# Fitting a minibinder to a winged helix-turn-helix regulator

How does a small protein cover greasy side chains without stranding the polar groups around them? That is the problem posed by this site on a winged helix-turn-helix transcriptional regulator from Spartinivicinus. Its helices expose aliphatic and aromatic residues, while charged side chains and loop backbone lie close by.

The target sequence is: MHKEDLGMSLVQFAALLTIAREEGQGITEVKDRLGLPKATGTRTITALTERAGPGKEGYGLVDVRFDPMDARRKGLYLNEAGKEFVAKYVNMI

The starting binder, with 66 residues and three helices, is: SVPEILMEKLKKEPSEEEMKRFIFKMLKEEFEESGEPIPSDEEIDEMAKKIYKPIMEFLDDVKAQQ

Predicted structure:
Amino acid sequence: MHKEDLGMSLVQFAALLTIAREEGQGITEVKDRLGLPKATGTRTITALTERAGPGKEGYGLVDVRFDPMDARRKGLYLNEAGKEFVAKYVNMI
Amino acid sequence: SVPEILMEKLKKEPSEEEMKRFIFKMLKEEFEESGEPIPSDEEIDEMAKKIYKPIMEFLDDVKAQQ
């Protein structure tokens, strides 16, 4: 079953590509680049991580990591699954 | 799937206007299917214009590596 292929929205995929292009961005920065309202942006980006919400699994393609120079700053990074996912679609071009 | 549909569209090298219109249609359909209040057409158009940019920048980066 390729559930992630059938269920991923355009906004979720665009967020994934935005993160892939420049890792380390915060949620607000990615949301703003996509033109999303705050709640929608948070839900969209959170859905790309391992947990989309309470009791909900996410796509598991993105990790949140703390900036070692500023523990209050979090950054978004593709994990191994995310890199493989993006590479699959890049190969179509 | 959405990623496949988007990549297939990009392979056909659409104009900027064609791609933005395509993104607009996809967004509107997603909102209509969500069961939530649908943003205005103007709001969706602004989203499409903003979503277009990171998609094309990613594609440009991929092509530069080829």

Every structure and binding outcome here comes from computation, and none from measurement. Each step mutates the running best and is compared with it.

## Step 1. Glu4→Ala

Glu4, in binder helix 1, sits near the target's similarly charged Asp5. What does Glu4→Ala do?

Result: Predicted binding is about the same, and the starting design stays. Alanine removes the like-charge pairing but only grazes target Tyr89 and Met92, whereas glutamate rests against Tyr89. The two effects may cancel.

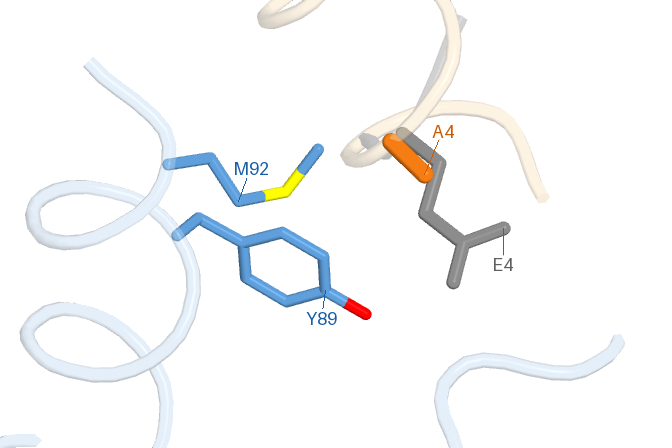
Glu4→Ala beside target Tyr89 and Met92, with the old side chain gray, the new one orange and target residues blue. Each close-up shows one of several predicted models, with close polar atoms joined by dashes; a bond that most other predictions lack is treated as absent in the text.

## Step 2. Met47→Ser

What happens when Met47→Ser puts a small polar residue into binder helix 3?

Result: The variant outperforms the start in silico and becomes the running best. Neither residue holds a steady contact with the target in this comparison, so the contacts leave the gain unexplained.

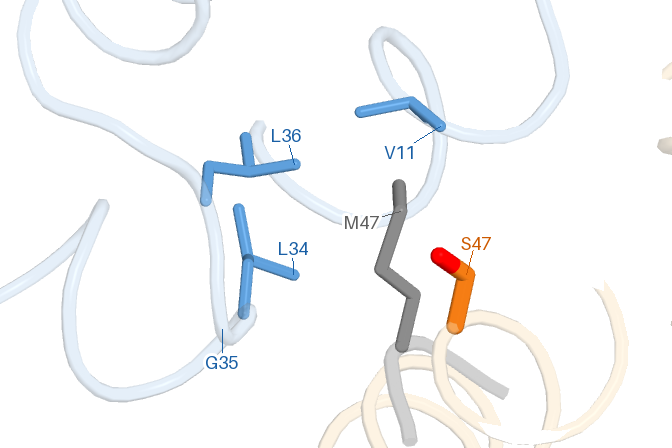
Met47→Ser with target Val11, Leu34, Gly35 and Leu36.

## Step 3. Val2→Ala + Lys53→Val

How does the binder respond to Val2→Ala + Lys53→Val, which trims helix 1 and removes a charge from helix 3?

Result: This is a predicted gain, and both mutations carry forward. Ala2 keeps valine's contacts with target Ser9 and Leu10 and adds a backbone-to-backbone hydrogen bond with Met8, perhaps because a smaller side chain lets the chains approach. Position 53 has no lasting target contact either way. This step alone cannot divide the credit.

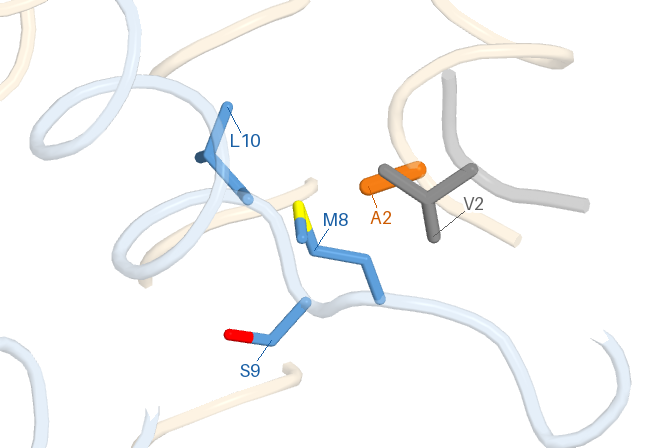
Val2→Ala beside target Met8, Ser9 and Leu10.

## Step 4. Leu6→Gln + Glu36→Asp

What follows from Leu6→Gln + Glu36→Asp, an amide in helix 1 and a shorter acid in a binder loop?

Result: The modelled interface deteriorates sharply, and the pair is dropped. Leu6 touches target Leu10 and Phe13, but glutamine keeps only Leu10. Asp36 retains the salt bridge to target Arg43 and loses the hydrogen bond to Thr40. Either polarity on a greasy patch or the shorter reach could be responsible.

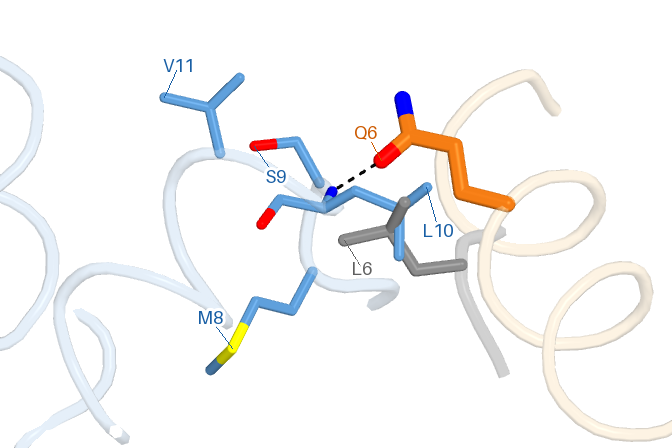
Leu6→Gln near target Met8, Ser9, Leu10 and Val11, with the old binder laid onto the new pose.

## Step 5. Ile51→Phe

Ile51, in helix 3, lies against target Leu10, Ala14 and Leu34. How does the ring of Ile51→Phe fare there?

Result: The variant is expected to be a much weaker binder, so isoleucine stays. Phenylalanine reaches target Val11 and Leu36 as well, but binder Phe31 leaves target Thr40, and a hydrogen bond that Ser47 by now makes to the target's Gly35 backbone disappears. The ring may gain its contacts by displacing its neighbours.

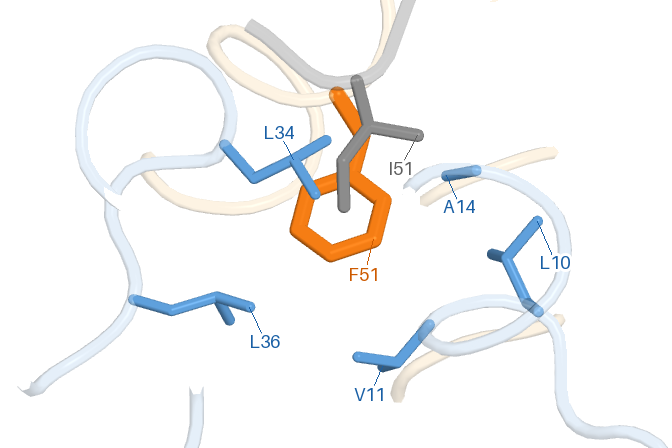
Ile51→Phe among target Leu10, Val11, Ala14, Leu34 and Leu36.

## Step 6. Leu27→Lys + Phe31→Leu

What do you expect from Leu27→Lys + Phe31→Leu, both in binder helix 2?

Result: The predicted loss is large, and neither mutation is kept. Leu27 rests on target Leu10, which lysine only brushes. Phe31 covers target Pro37 and Thr40, while leucine here finds no steady partner. Both changes plausibly weaken the helix's nonpolar packing.

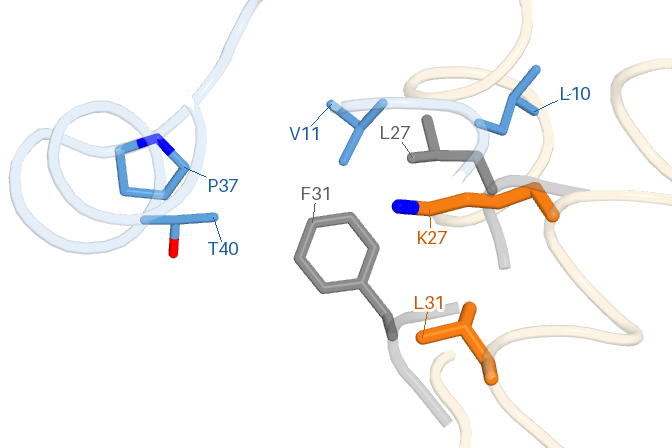
Leu27→Lys + Phe31→Leu with target Leu10, Val11, Pro37 and Thr40.

## Step 7. Pro3→Ile + Ile51→Phe

Suppose the ring at position 51 comes with a change in helix 1. How does Pro3→Ile + Ile51→Phe do?

Result: It underperforms the running best in silico and is set aside. Ile3 keeps proline's contacts with target Met8, Phe13 and Tyr89 and adds Phe85, but binder Ala2 loses its backbone hydrogen bond. Phe51 trades target Leu10 for Val11 and Leu36. The loss is smaller than with Phe51 alone, so Ile3 need not be harmful.

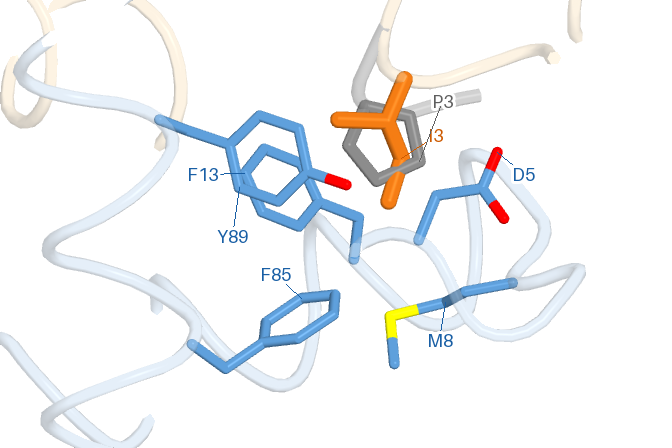
Pro3→Ile near target Met8, Phe13, Phe85 and Tyr89.

## Step 8. Val53→Lys

What if Val53→Lys restores the original helix 3 residue while Ala2 remains?

Result: A far weaker binder is predicted, and Val53 is retained. Neither side chain steadily touches the target, yet binder Phe31 loses target Thr40, and Phe58 loses target Tyr89 and Ile93. Position 53 thus matters by itself, possibly through how the helix sits, although its own contacts offer no explanation.

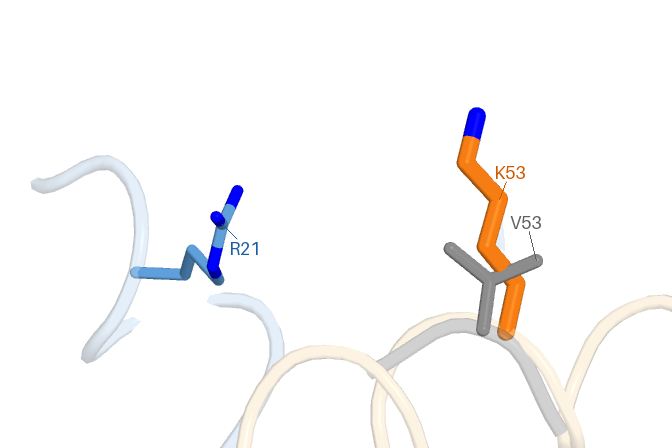
Val53→Lys with target Arg21.

## Step 9. Ser1→Lys + Glu4→Phe

How does the binder's N-terminal end take the positive charge and aromatic ring of Ser1→Lys + Glu4→Phe?

Result: The pair underperforms heavily in silico and is discarded. Lysine gives up serine's contact with target Gly7 and merely skims Leu6 and Met8. Phe4 touches target Met92, as glutamate already does, so its bulk finds no new partner. These modest changes hardly explain so large a loss.

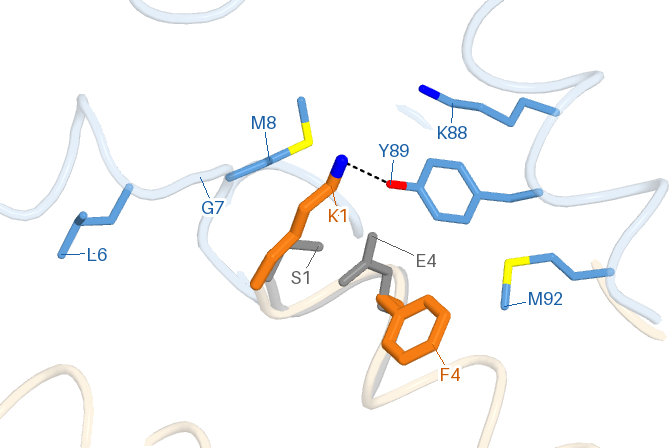
Ser1→Lys + Glu4→Phe near target Leu6, Gly7, Met8 and Met92.

## Step 10. Leu6→Phe + Met26→Arg

Binder Leu6 and Met26 meet target Leu10 from helices 1 and 2. What comes of Leu6→Phe + Met26→Arg?

Result: There is a large predicted loss, and the running best stands. Both replacements still touch target Leu10, but position 6 loses Phe13, as it does with glutamine. Leucine's shape may matter as well as its greasiness, though the charge that Arg26 brings to a nonpolar patch is also suspect.

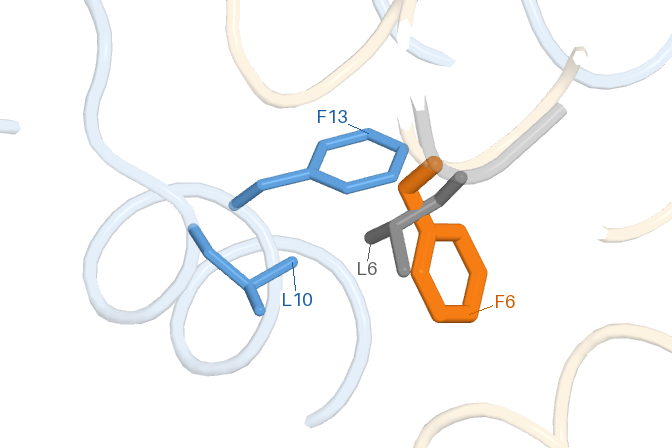
Leu6→Phe beside target Leu10 and Phe13.

## Step 11. Ile51→Val

What is the effect of removing one carbon from helix 3 with Ile51→Val?

Result: The two designs are roughly level in silico, and Ile51 stays. Valine holds target Leu10 and Leu34 while letting go of Ala14. This position seems to accept a slightly smaller branched residue more readily than a ring.

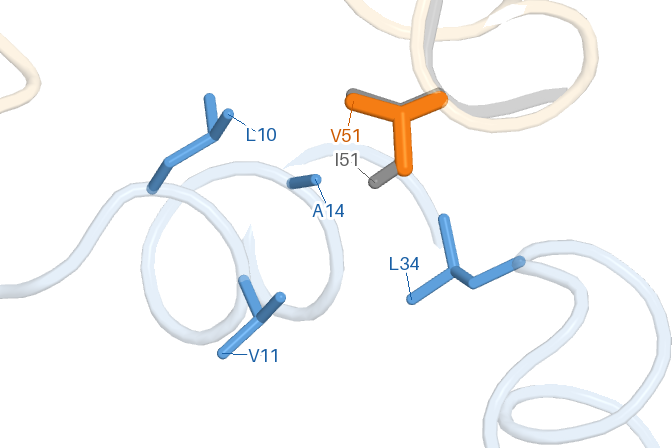
Ile51→Val among target Leu10, Val11, Ala14 and Leu34.

## Step 12. Glu30→Leu + Phe31→Leu

How do adjacent leucines, from Glu30→Leu + Phe31→Leu, serve helix 2?

Result: The modelled interface deteriorates, so neither carries forward. Glu30 lies against target Ser9 and Leu10 and hydrogen-bonds to the backbone of Leu10 and Val11. Leu30 touches Val11, but its side chain cannot make those bonds. Since Leu31 keeps target Pro37 and Thr40 this time, the missing bonds are a likely, though unisolated, cause.

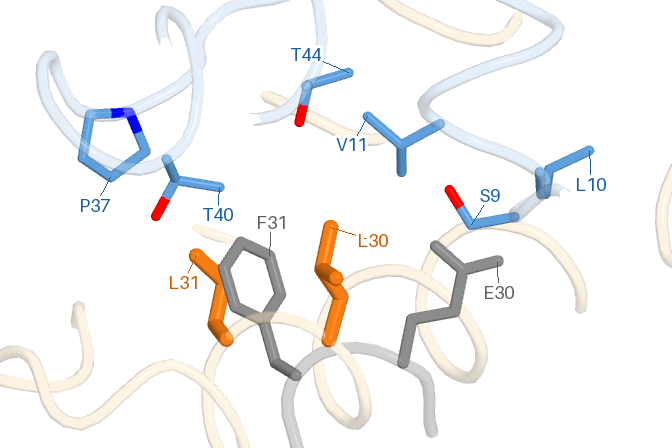
Glu30→Leu + Phe31→Leu with target Ser9, Leu10, Val11, Pro37 and Thr40.

## Step 13. Ile23→Phe + Glu30→Asp

What about Ile23→Phe + Glu30→Asp, which enlarges one helix 2 residue and shortens another?

Result: Binding is expected to be much weaker, and the pair is rejected. Phe23 settles on target Leu10, which isoleucine scarcely reaches, while binder Leu6 loses that contact. Asp30 bonds to the backbone of target Leu10 but no longer to Val11. Crowding by the ring and the acid's shorter reach may both contribute.

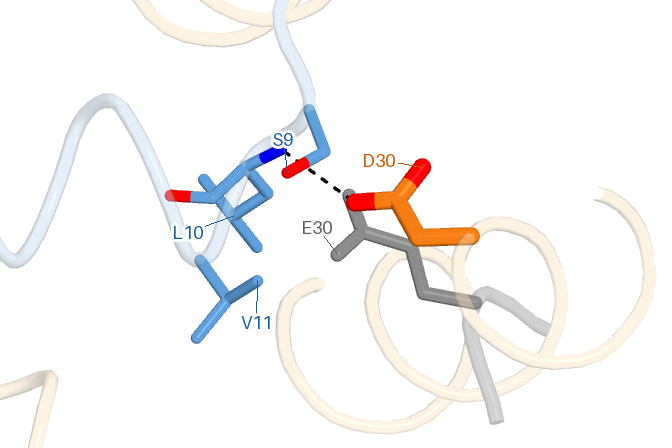
Glu30→Asp beside target Ser9, Leu10 and Val11.

## Step 14. Glu36→Arg + Phe58→Gln

Glu36→Arg + Phe58→Gln reverses a loop charge and puts an amide in helix 3. Where does that lead?

Result: It leads to a steep predicted loss, leaving the running best unchanged. The salt bridge with target Arg43 becomes a meeting of positive charges. Phe58 spans target Leu17, Val86, Tyr89, Val90 and Ile93, whereas glutamine touches only Leu17. Repulsion and lost nonpolar burial are both credible causes.

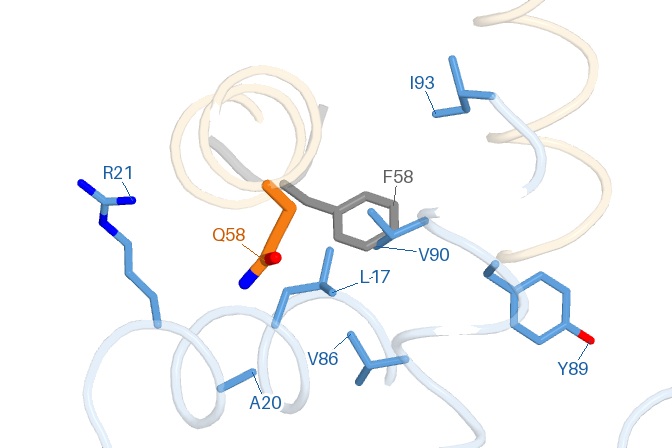
Phe58→Gln with target Leu17, Val86, Tyr89, Val90 and Ile93.

## Step 15. Lys11→Arg + Phe31→Met

Lys11→Arg + Phe31→Met keeps a positive charge in helix 1 and a nonpolar residue in helix 2. How does it compare?

Result: It underperforms in silico and is not adopted. Lys11 leans on target Met92, while arginine only grazes Met92 and Ile93. Methionine lacks Phe31's hold on target Pro37 and Thr40, suggesting that a flat ring suits that surface better than a flexible chain, though Arg11 may share the blame.

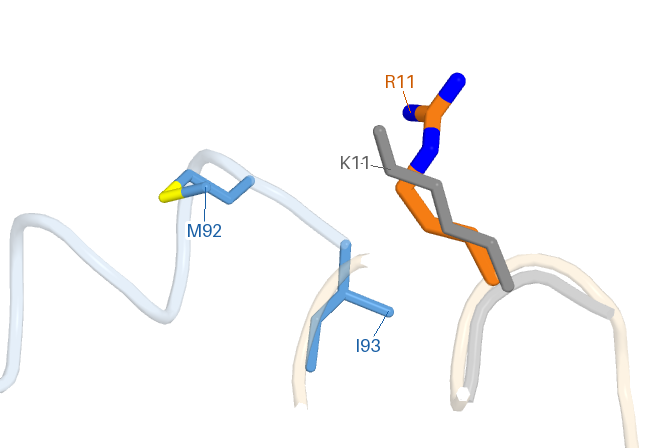
Lys11→Arg beside target Met92 and Ile93.

## Step 16. Glu57→Ala + Val62→Ala

What happens when Glu57→Ala + Val62→Ala reduces two helix 3 side chains to methyl groups?

Result: The modelled interface improves, and this becomes the running best. Ala57 still touches target Arg21, without the salt bridge. Ala62 keeps target Val90 and loses Ile93. Lost contacts do not explain a gain; alanine's preference for helices might, but neither mutation is tested alone.

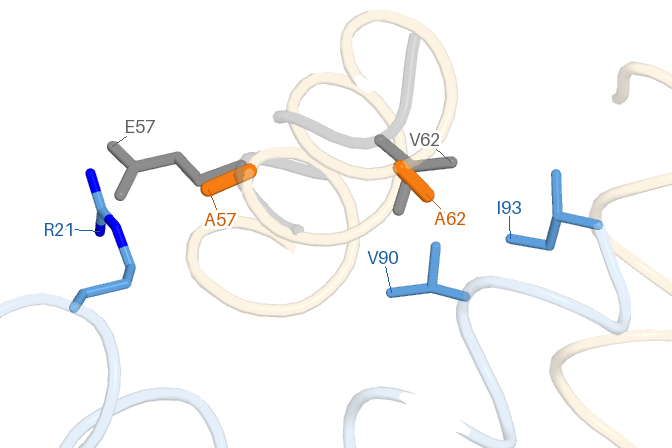
Glu57→Ala + Val62→Ala with target Arg21, Val90 and Ile93.

## Step 17. Pro54→Val + Ala57→Glu

How does helix 3 fare when Pro54→Val + Ala57→Glu replaces its proline and brings back the acid?

Result: Predicted binding is essentially unchanged, and the running best is kept. Val54 extends proline's contact with target Leu17 to Thr18 and Leu34, and Glu57 regains the salt bridge to target Arg21. Meanwhile binder Phe58 loses target Tyr89 and Leu59 loses target Ile93, which may offset the additions.

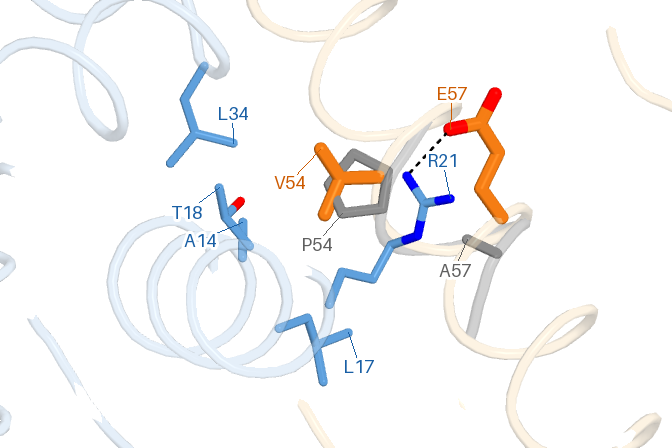
Pro54→Val + Ala57→Glu near target Leu17, Thr18, Arg21 and Leu34.

## What does this target want from a binder?

The best design overall comes from step 16 and carries Val2→Ala + Met47→Ser + Lys53→Val + Glu57→Ala + Val62→Ala. It far outperforms the start in silico, and its interface is predicted with confidence.

Its sequence is: SAPEILMEKLKKEPSEEEMKRFIFKMLKEEFEESGEPIPSDEEIDESAKKIYVPIMAFLDDAKAQQ

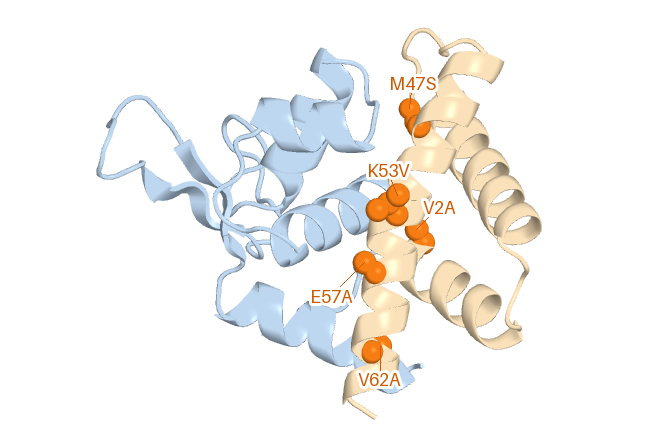
The final complex, with the target pale blue, the binder pale orange and side chains that differ from the start as orange spheres.

The predictions favor nonpolar side chains of matching size. Binder Leu6, Met26, Leu27 and Ile51 surround target Leu10, with valine also tolerated at 51. Binder Pro3 and Met7 cover target Phe13 and Tyr89. Aromatic rings appear suited to binder position 31, against target Pro37 and Thr40, and to position 58, among target Leu17, Val86, Tyr89 and Val90.

Around this core, the models favor glutamate at binder position 30, reaching the backbone of target Leu10 and Val11, and at 36, reaching target Thr40 and Arg43. They also favor serine at 47, valine at 53 and alanine at 2, 57 and 62, while a salt bridge to target Arg21 appears dispensable.

The predictions argue against phenylalanine at binder position 51 and lysine at 53. Less certainly, because these mutations come in pairs, they discourage new charges or bulky rings around target Leu10, shorter acids at binder positions 30 and 36, and a positive charge facing target Arg43.